Mutating a minibinder against an MmcQ/YjbR family DNA-binding protein

The target is a MmcQ/YjbR family DNA-binding protein from Oscillospiraceae bacterium.

Target sequence: MDRYLLEDFISRHYGAEPEHLWMRYPSFAVFRHAENRKWFAVVMTVKAACLGIKSDAPIDIVNLKCGRERYPDLIENVGIYPAYHMSKGQWISVMLDGTVSPKKLKVLLELSHKLTQNKQR

Starting minibinder: DFRRRRRRRRRRRRRRRRFRMLAEILRREARRLYNRAQRRFRRRFNNRARREFQAFFAEFQAQAEDAEDEDDYLELYLQLQLFVEFIFAAD

Backbone model:
């Protein structure tokens, strides 16, 4: 799944529109819950070296919260890495080049969305 | 049981006090990172970048007031780190 299909899916499925916080990086997009304004997805283009890959090639990624319990296993998967500057054992970066299947990406997106919602009362 | 209710109230008060202390530390660190970014990238700091900082920081402060646990504060700190990393990044 590429970034454009992902952003379209987020808009249609969660009703969240992208917010562009960086004028120098207009393609970077933050997706927040309307209710609590917490981030649940951050779409970025970074150098692959930012993820520990030996390359300066630009790659599209999405940063998603996965929580401390799932984090160690998830980062062992090809195309899933500690999130650049926001991992702290809870956030991952997922490559948007087709390495991770659309089905798996949607599962991870739903997990991030649930983990960032207001706690059930 | 009156004693169980008192113990739960005391545990909640201690957790809230710890969160307030942690919140103060994180806000102080966030302000320090904000000021450091301004000093380090002074030549690239302009009215547009200033407005971006102000908008982000206003949202950051609002969310910090509503934060319910340590993970909320950690996530706000991570958001700040990512924001600052790219607000003044080189071409």
């Amino acid at each position: 799944m590429d970034r454009y299909l992902l952003e379209d899916f987020i808009s249609r499925h969660y009703g969240a529109e992208p917010e562009h916080l960086w004028m120098r990086y207009p393609s970077f997009a933050v997706f927040r819950h309307a209710e609590n304004r917490k981030w649940f997805a951050v779409v970025m283009t970074v150098k692959a070296a930012c993820l520990g890959i030996k390359s300066d090639a630009p790659i599209d990624i999405v940063n998603l919260k996965c929580g401390r319990e799932r984090y160690p296993d998830l980062i062992e998967n090809v195309g899933i890495y500690p999130a650049y500057h926001m991992s702290k054992g809870q956030w991952i970066s997922v490559m948007l080049d087709g390495t991770v299947s659309p089905k798996k990406l949607k599962v991870l997106l739903e997990l991030s969305h649930k983990l960032t919602q207001n706690k059930q009362r | 049981d009156f004693r169980r209710r008192r113990r739960r109230r005391r545990r909640r008060r201690r957790r809230r006090r710890r969160f307030r202390m942690l919140a103060e530390i994180l806000r102080r660190e966030a302000r320090r990172l904000y000021n450091r970014a301004q000093r380090r990238f002074r030549r690239r700091f302009n009215n547009r970048a200033r407005r971006e900082f102000q908008a982000f920081f206003a949202e950051f402060q609002a969310q910090a007031e509503d934060a319910e646990d340590e993970d909320d504060y950690l996530e706000l700190y991570l958001q700040l780190q990512l924001f600052v990393e790219f607000i003044f990044a080189a071409d």

All structures and changes in binding described here are computed predictions, not measurements.

Step 1. With E68H and E75T, the starting design, our first parent sequence, is predicted to remain the better binder. Binder Glu75 forms a salt bridge with target Lys65 and hydrogen-bonds to Trp91, packing against both. Threonine keeps only a hydrogen bond to Lys65. Loop position 68 makes no lasting contact either way, so the lost charge pair is the likelier cause.

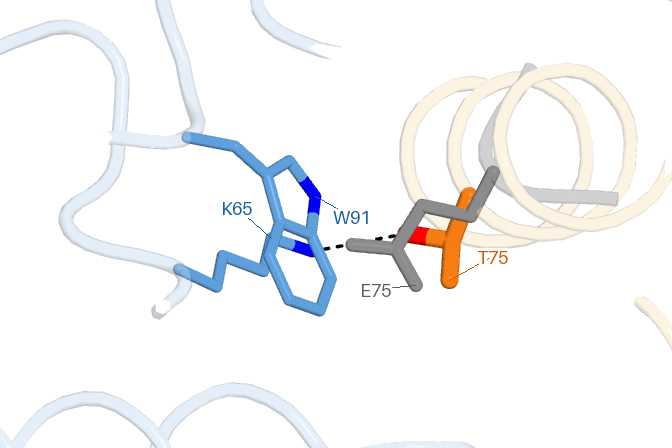
E75T beside target Lys65 and Trp91, with the old side chain in gray, the new one in orange and target residues in blue. Here and below, any dashes link polar atoms that lie close in one sampled model; only those that persist from model to model count as bonds in the text.

Step 2. Next to the parent sequence, the E75K, Q81M variant is predicted to bind worse. The binder docks differently, with Lys75 resting on target Trp39 and close to Arg32, a like charge. Met81 packs against target His85, which glutamine only grazes, but that apparently cannot make up for reversing the charge at 75.

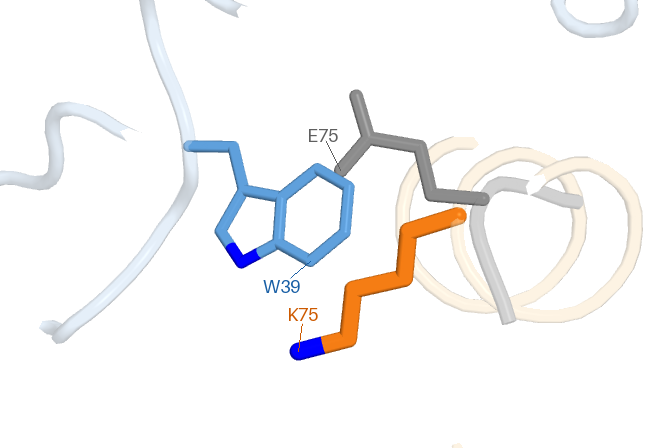
E75K near target Trp39, with the old binder laid onto the new pose.

Step 3. The D71E, E75K variant's affinity is estimated to be far lower than that of the parent sequence. No reliable binding mode emerges, so the new contacts are unknown. Originally, binder Asp71 pairs with target Arg68 and Glu75 with Lys65. Putting a lysine into this positive patch is a plausible problem.

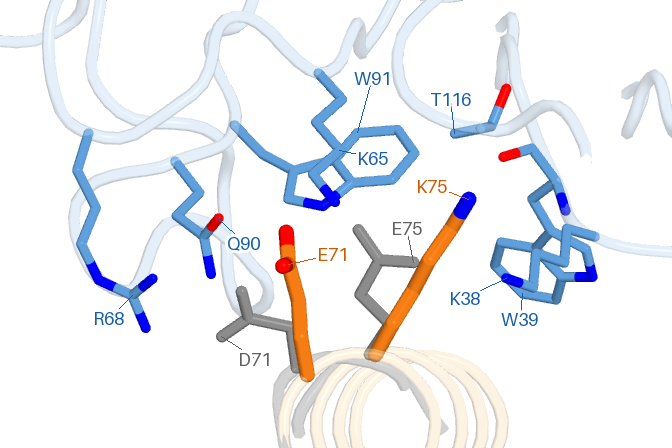
D71E and E75K laid onto the parent's pose, near target Lys38, Lys65, Arg68 and Trp91.

Step 4. Predicted binding after D71F, E75N and E85Q is much weaker. Again the placement is uncertain. The mutations remove the acids that pair with target Arg68 and Lys65 and alter the binder's hydrogen-bond partner for Tyr84 and His85. Losing so much negative charge probably hurts against this basic surface.

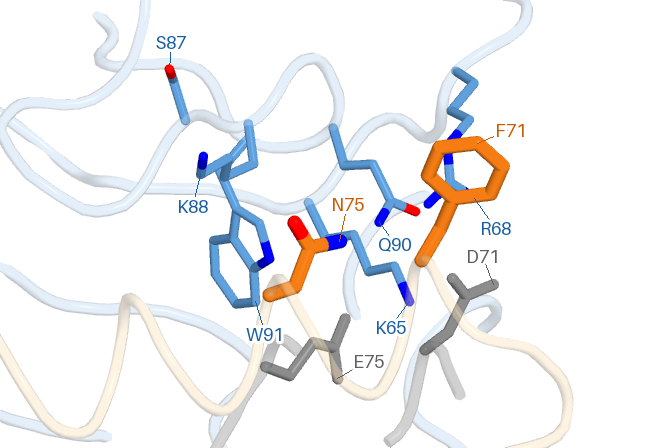
D71F and E75N laid onto the parent's pose, near target Lys65, Arg68, Lys88 and Trp91.

Step 5. If Q79E and F86I go in, the parent sequence is expected to be by far the better binder. In the parent, Gln79 lies against target Trp39, while Phe86 spans Trp22, Tyr25, Phe28, Met44 and Tyr84. The variant has no trustworthy pose, so we cannot tell which mutation is responsible.

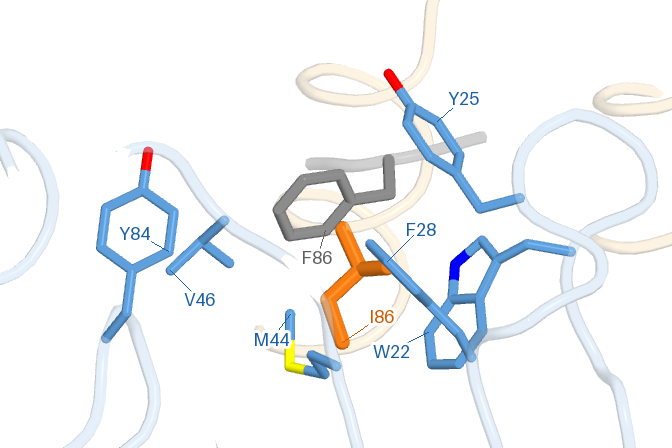
F86I laid onto the parent's pose, among target Trp22, Tyr25, Phe28, Met44 and Tyr84.

Step 6. Compared with the parent sequence, the E75Y, Q79F, A89N variant is modelled to bind far worse. It finds no dependable docking position. Aromatic rings replace the binder's polar side chains facing target Lys65 and Trp39, and asparagine replaces the small alanine against Tyr25. Crowding and the missing Lys65 salt bridge could both contribute.

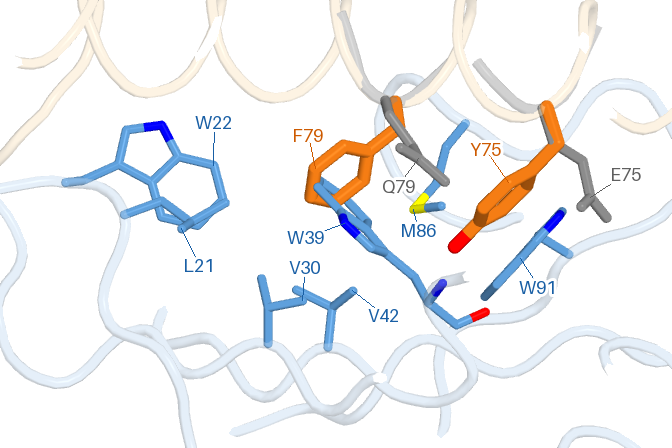
E75Y and Q79F laid onto the parent's pose, near target Trp22, Trp39, Met86 and Trp91.

Step 7. The estimated affinity of the E85A, F86V variant is higher than that of the parent sequence. Binder Ala85 gives up the hydrogen bonds to target Tyr84 and His85 but still packs on His85. Val86 keeps Trp22, Tyr25 and Phe28 while releasing Met44 and Tyr84. Meanwhile, binder Leu82 leaves target Trp22 and picks up Val42, Tyr84 and Met86, suggesting that smaller neighbors let helix 3 seat better. Both mutations enter the parent sequence.

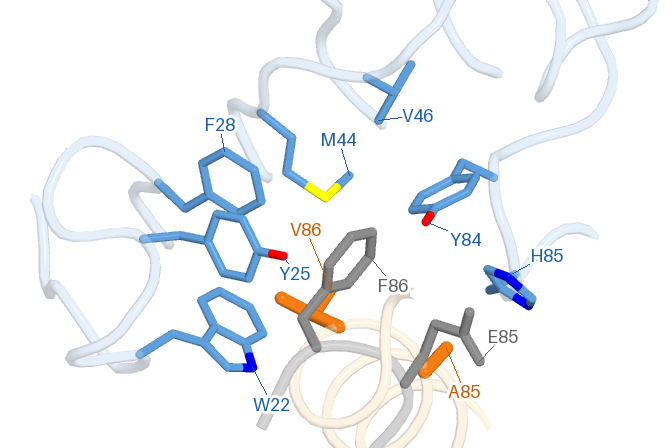
E85A and F86V with target Trp22, Tyr25, Phe28, Tyr84 and His85.

Step 8. Binding after D71S, V86F and D91Q is computed to be weaker. The restored phenylalanine reaches target Met44, Val46 and Tyr84, but binder Leu82 loses Val42. Ser71 drops the salt bridge to target Arg68, binder Asp69 loses its own to Lys119, and Gln91 merely brushes Arg24. Wider contact at 86 does not rescue this combination.

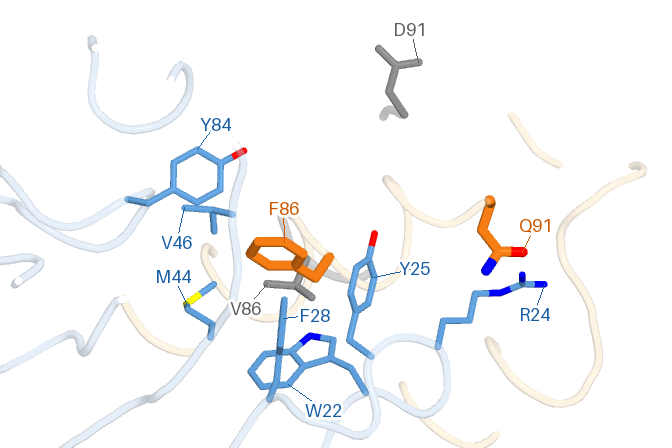
V86F and D91Q with target Trp22, Arg24, Tyr25, Phe28, Met44 and Tyr84.

Step 9. If A49M, E75D and Q79E go ahead, the parent sequence is predicted to be outperformed. Binder Asp75 keeps the links to target Lys65 and Trp91 and adds a salt bridge to Lys38. Where Gln79 simply packs on target Trp39, Glu79 also hydrogen-bonds to its backbone and side chain. Binder Asp71 gains a salt bridge to Lys65, and Leu82 reaches Trp39. Met49 hardly touches target Arg24, so the richer polar network seems the likelier benefit. All three are carried forward.

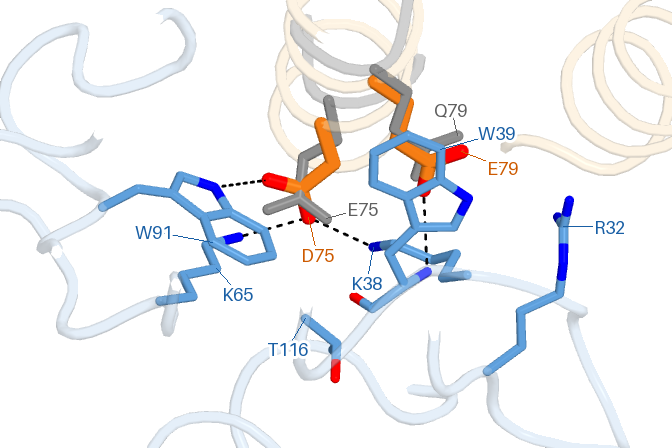
E75D and Q79E with target Lys38, Trp39, Lys65 and Trp91.

Step 10. Next to the parent sequence, the F56L, L78I variant is expected to bind far worse. Binder position 56 trades its contact with target Trp39 for Leu21. Ile78 keeps target Met86 but swaps Lys88 for Ser87 and Trp91, and binder Asp71 loses Lys65. Both substitutions stay hydrophobic, so shape probably matters at one or both sites.

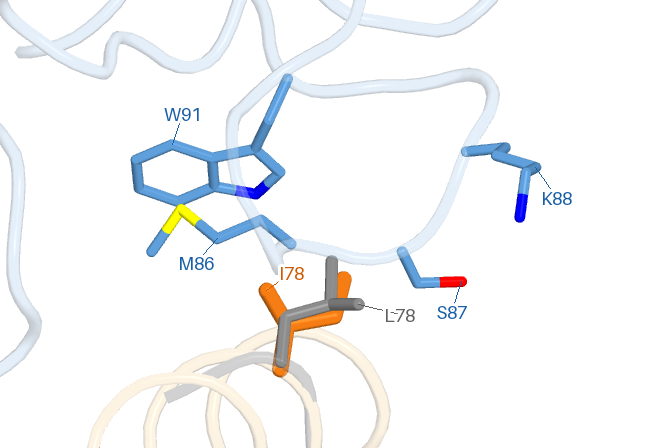
L78I with target Met86, Ser87, Lys88 and Trp91.

Step 11. The L78F, E79D variant's affinity is estimated to be well below that of the parent sequence. Binder Phe78 rests on target Ser87 instead of Met86 and Lys88. Asp79 still touches target Trp39 but loses the hydrogen bonds, presumably because it is too short to make them. The salt bridge from binder Asp71 to Lys65 also disappears.

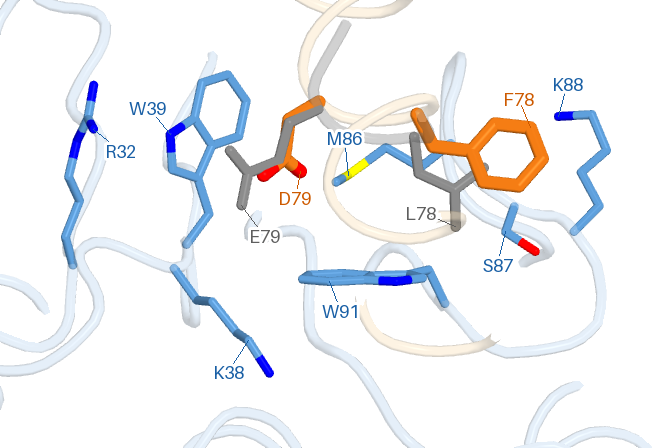
L78F and E79D with target Trp39, Met86, Ser87 and Lys88.

Step 12. Predicted binding after E79K and V86I is weaker. Binder Ile86 touches the same target aromatics as valine. Lys79 lies on target Trp39 but cannot accept hydrogen bonds as glutamate does, while binder Asp75 loses Lys38 and Leu82 loses Trp39. The contacts point toward the charge reversal, though isoleucine may contribute.

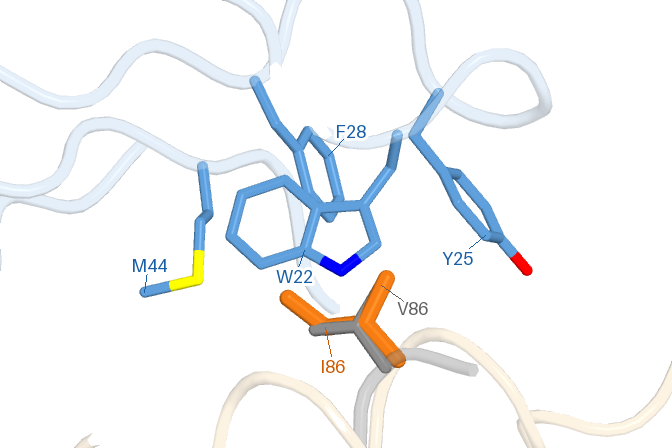
V86I with target Trp22, Tyr25, Phe28 and Met44.

Step 13. If E59Y and Q63R are introduced, the variant is expected to outperform the parent sequence. Binder Tyr59 gives up glutamate's salt bridge to target Arg37 and its contact with Arg32. Instead it packs on Arg37 and takes over the backbone hydrogen bond that Gln63 makes in the parent. Arg63 packs only on target Lys38, which loses its pairing with binder Asp75. Binder Ala89 gains a backbone hydrogen bond to target Tyr25. A ring lying along arginine may be favorable, but the contacts do not clearly explain the gain. Both mutations join the parent sequence.

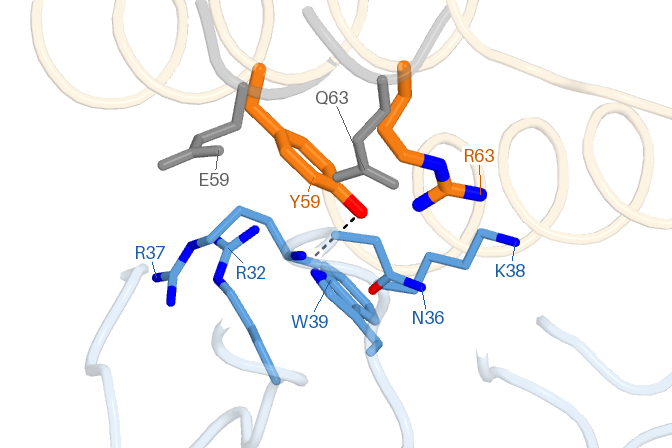
E59Y and Q63R with target Arg32, Arg37, Lys38 and Trp39.

Step 14. Against the parent sequence, the E52H, L74E, L78D variant is modelled to bind worse. Binder His52 moves from target Trp22 and Met23 to Leu21. Glu74 leaves target Lys88 to pair with Arg68 and hydrogen-bond to Gln90. Asp78 also leaves Lys88 and hydrogen-bonds to Trp91 and the Ser87 backbone, while binder Asp75 loses Trp91. The new polar bonds apparently do not repay what is displaced.

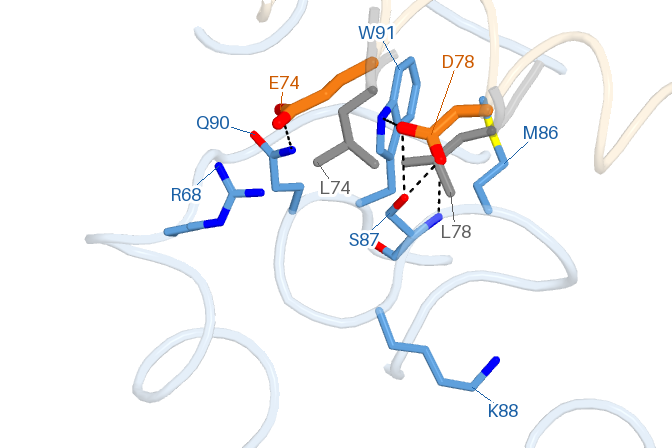
L74E and L78D with target Arg68, Ser87, Lys88, Gln90 and Trp91.

Step 15. The estimated affinity of the E52H, Y77F variant is lower than that of the parent sequence. Binder position 77 stays off the target, which makes His52 the main suspect. It hydrogen-bonds to the backbone of target Leu21, whereas glutamate bonds to that of Met23. Binder Ala89 and Ala90 also lose hold of target Tyr25 and Arg24.

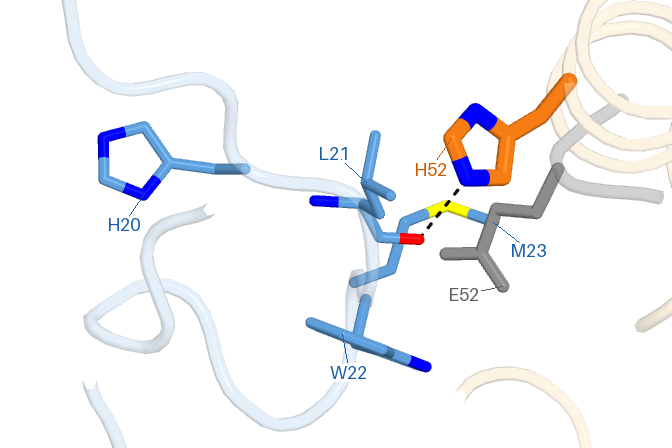
E52H with target His20, Leu21, Trp22 and Met23.

Step 16. Binding after Q81E and L82F is computed to be weaker. Binder position 81 only grazes target His85 either way. Phe82 keeps all of leucine's partners and adds target Trp22, Phe28 and His85, yet binder Ala89 and Ala90 again lose their contacts. The larger ring may prop the end of the helix away from the target.

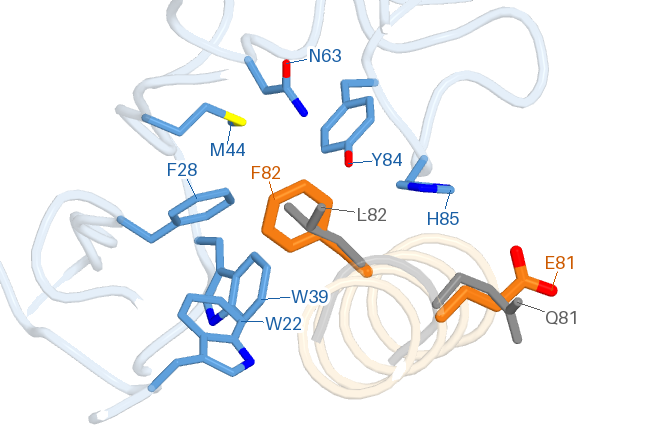
Q81E and L82F with target Trp22, Phe28, Trp39, Met44, Tyr84 and His85.

Step 17. With Q38R, R48E and E52H, the parent sequence is predicted to stay the better binder. Binder position 38 makes no lasting contact, and Glu48 packs on target Met23 as arginine does. His52 touches Met23 but again redirects its hydrogen bond to Leu21, while binder Phe56 loses target Trp39. This fits a preference for glutamate at 52.

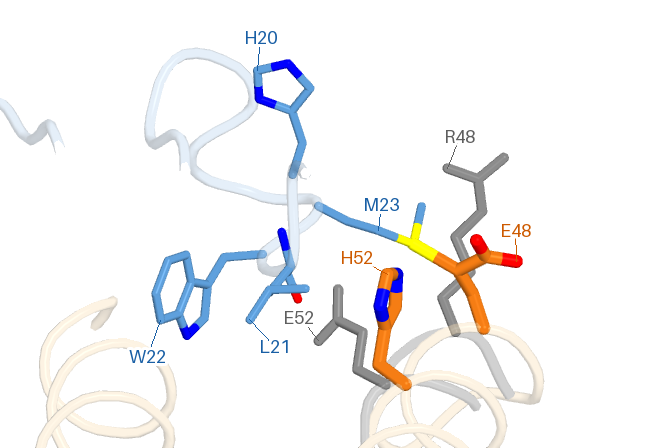
R48E and E52H with target His20, Leu21, Trp22 and Met23.

Step 18. Next to the parent sequence, the E52H, L74E, Q81E variant is expected to bind worse. Binder His52 now only skims target His20 and Leu21. Glu74 again exchanges target Lys88 for Arg68 and Gln90, and Glu81 makes just glancing contacts with His85 and Lys88. The missing Met23 backbone bond is common to every His52 variant and plausibly costs here too.

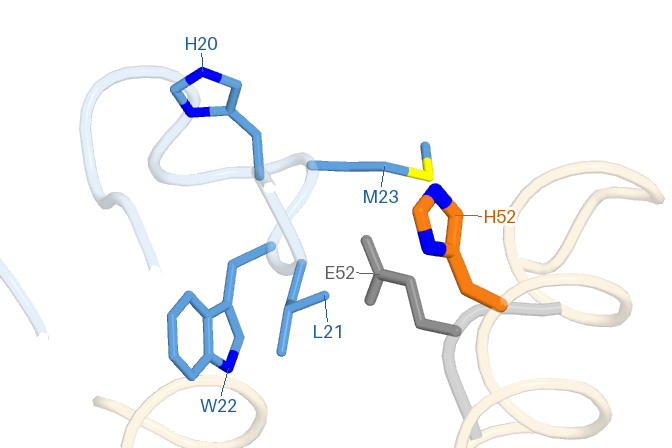
E52H beside target His20, Leu21, Trp22 and Met23.

Step 19. The L78G, F83M variant's affinity is estimated to be lower than that of the parent sequence. Binder Met83 preserves phenylalanine's packing on target Leu21 and Trp22 and the backbone bond to Trp22. Gly78 has no side chain to cover target Met86 and Lys88, and binder Leu74 loses Lys88 too. That lost packing, perhaps with glycine's tendency to loosen helices, is the likelier explanation.

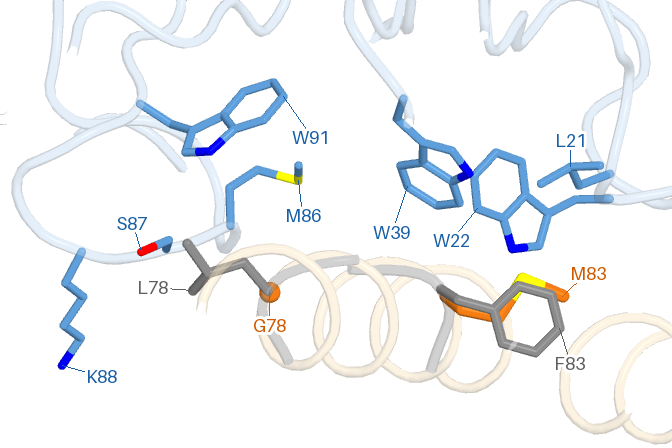
L78G and F83M with target Leu21, Trp22, Met86, Ser87 and Lys88.

The best design overall comes from step 13 and carries A49M, E59Y, Q63R, E75D, Q79E, E85A and F86V. It is predicted to bind far better than the starting design, with a confidently modelled interface.

Final sequence: DFRRRRRRRRRRRRRRRRFRMLAEILRREARRLYNRAQRRFRRRFNNRMRREFQAFFAYFQARAEDAEDEDDYLDLYLELQLFVAVIFAAD

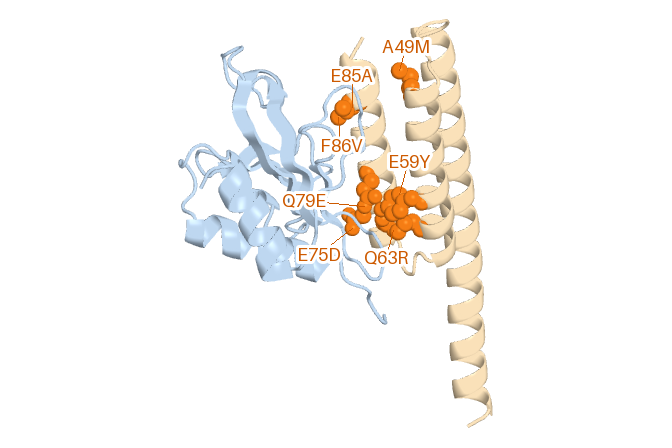
The whole final complex, with the target in pale blue, the binder in pale orange and side chains that differ from the start as orange spheres.

So what does this target want? The predictions favor an acidic start to helix 3, with binder Asp69 facing target Lys119, Asp72 facing Lys38, and Asp71 and Asp75 facing Lys65. Glu79 supplies the reach to hydrogen-bond with target Trp39. Farther along, they favor modest hydrophobic side chains: binder Leu78 on target Met86 and Lys88, Leu82 among Trp39, Val42, Met44, Tyr84 and Met86, and Ala85 with Val86 against His85 and the aromatic cluster of Trp22, Tyr25 and Phe28. Binder Phe83 covers target Leu21 and Trp22. On helix 2, the preferred set is Glu52 at the target's Met23 backbone, Phe56 on Trp39, and Tyr59 with Arg63 along Arg37 and Lys38.

The predictions argue against neutral or positive residues at binder position 75, aspartate or lysine at 79, histidine at 52, replacing Leu78, and extra bulk at 82 or 86. Because the mutations always come in groups, these are inferences about combinations: Q79E, for instance, appears in both a large predicted loss and a predicted gain.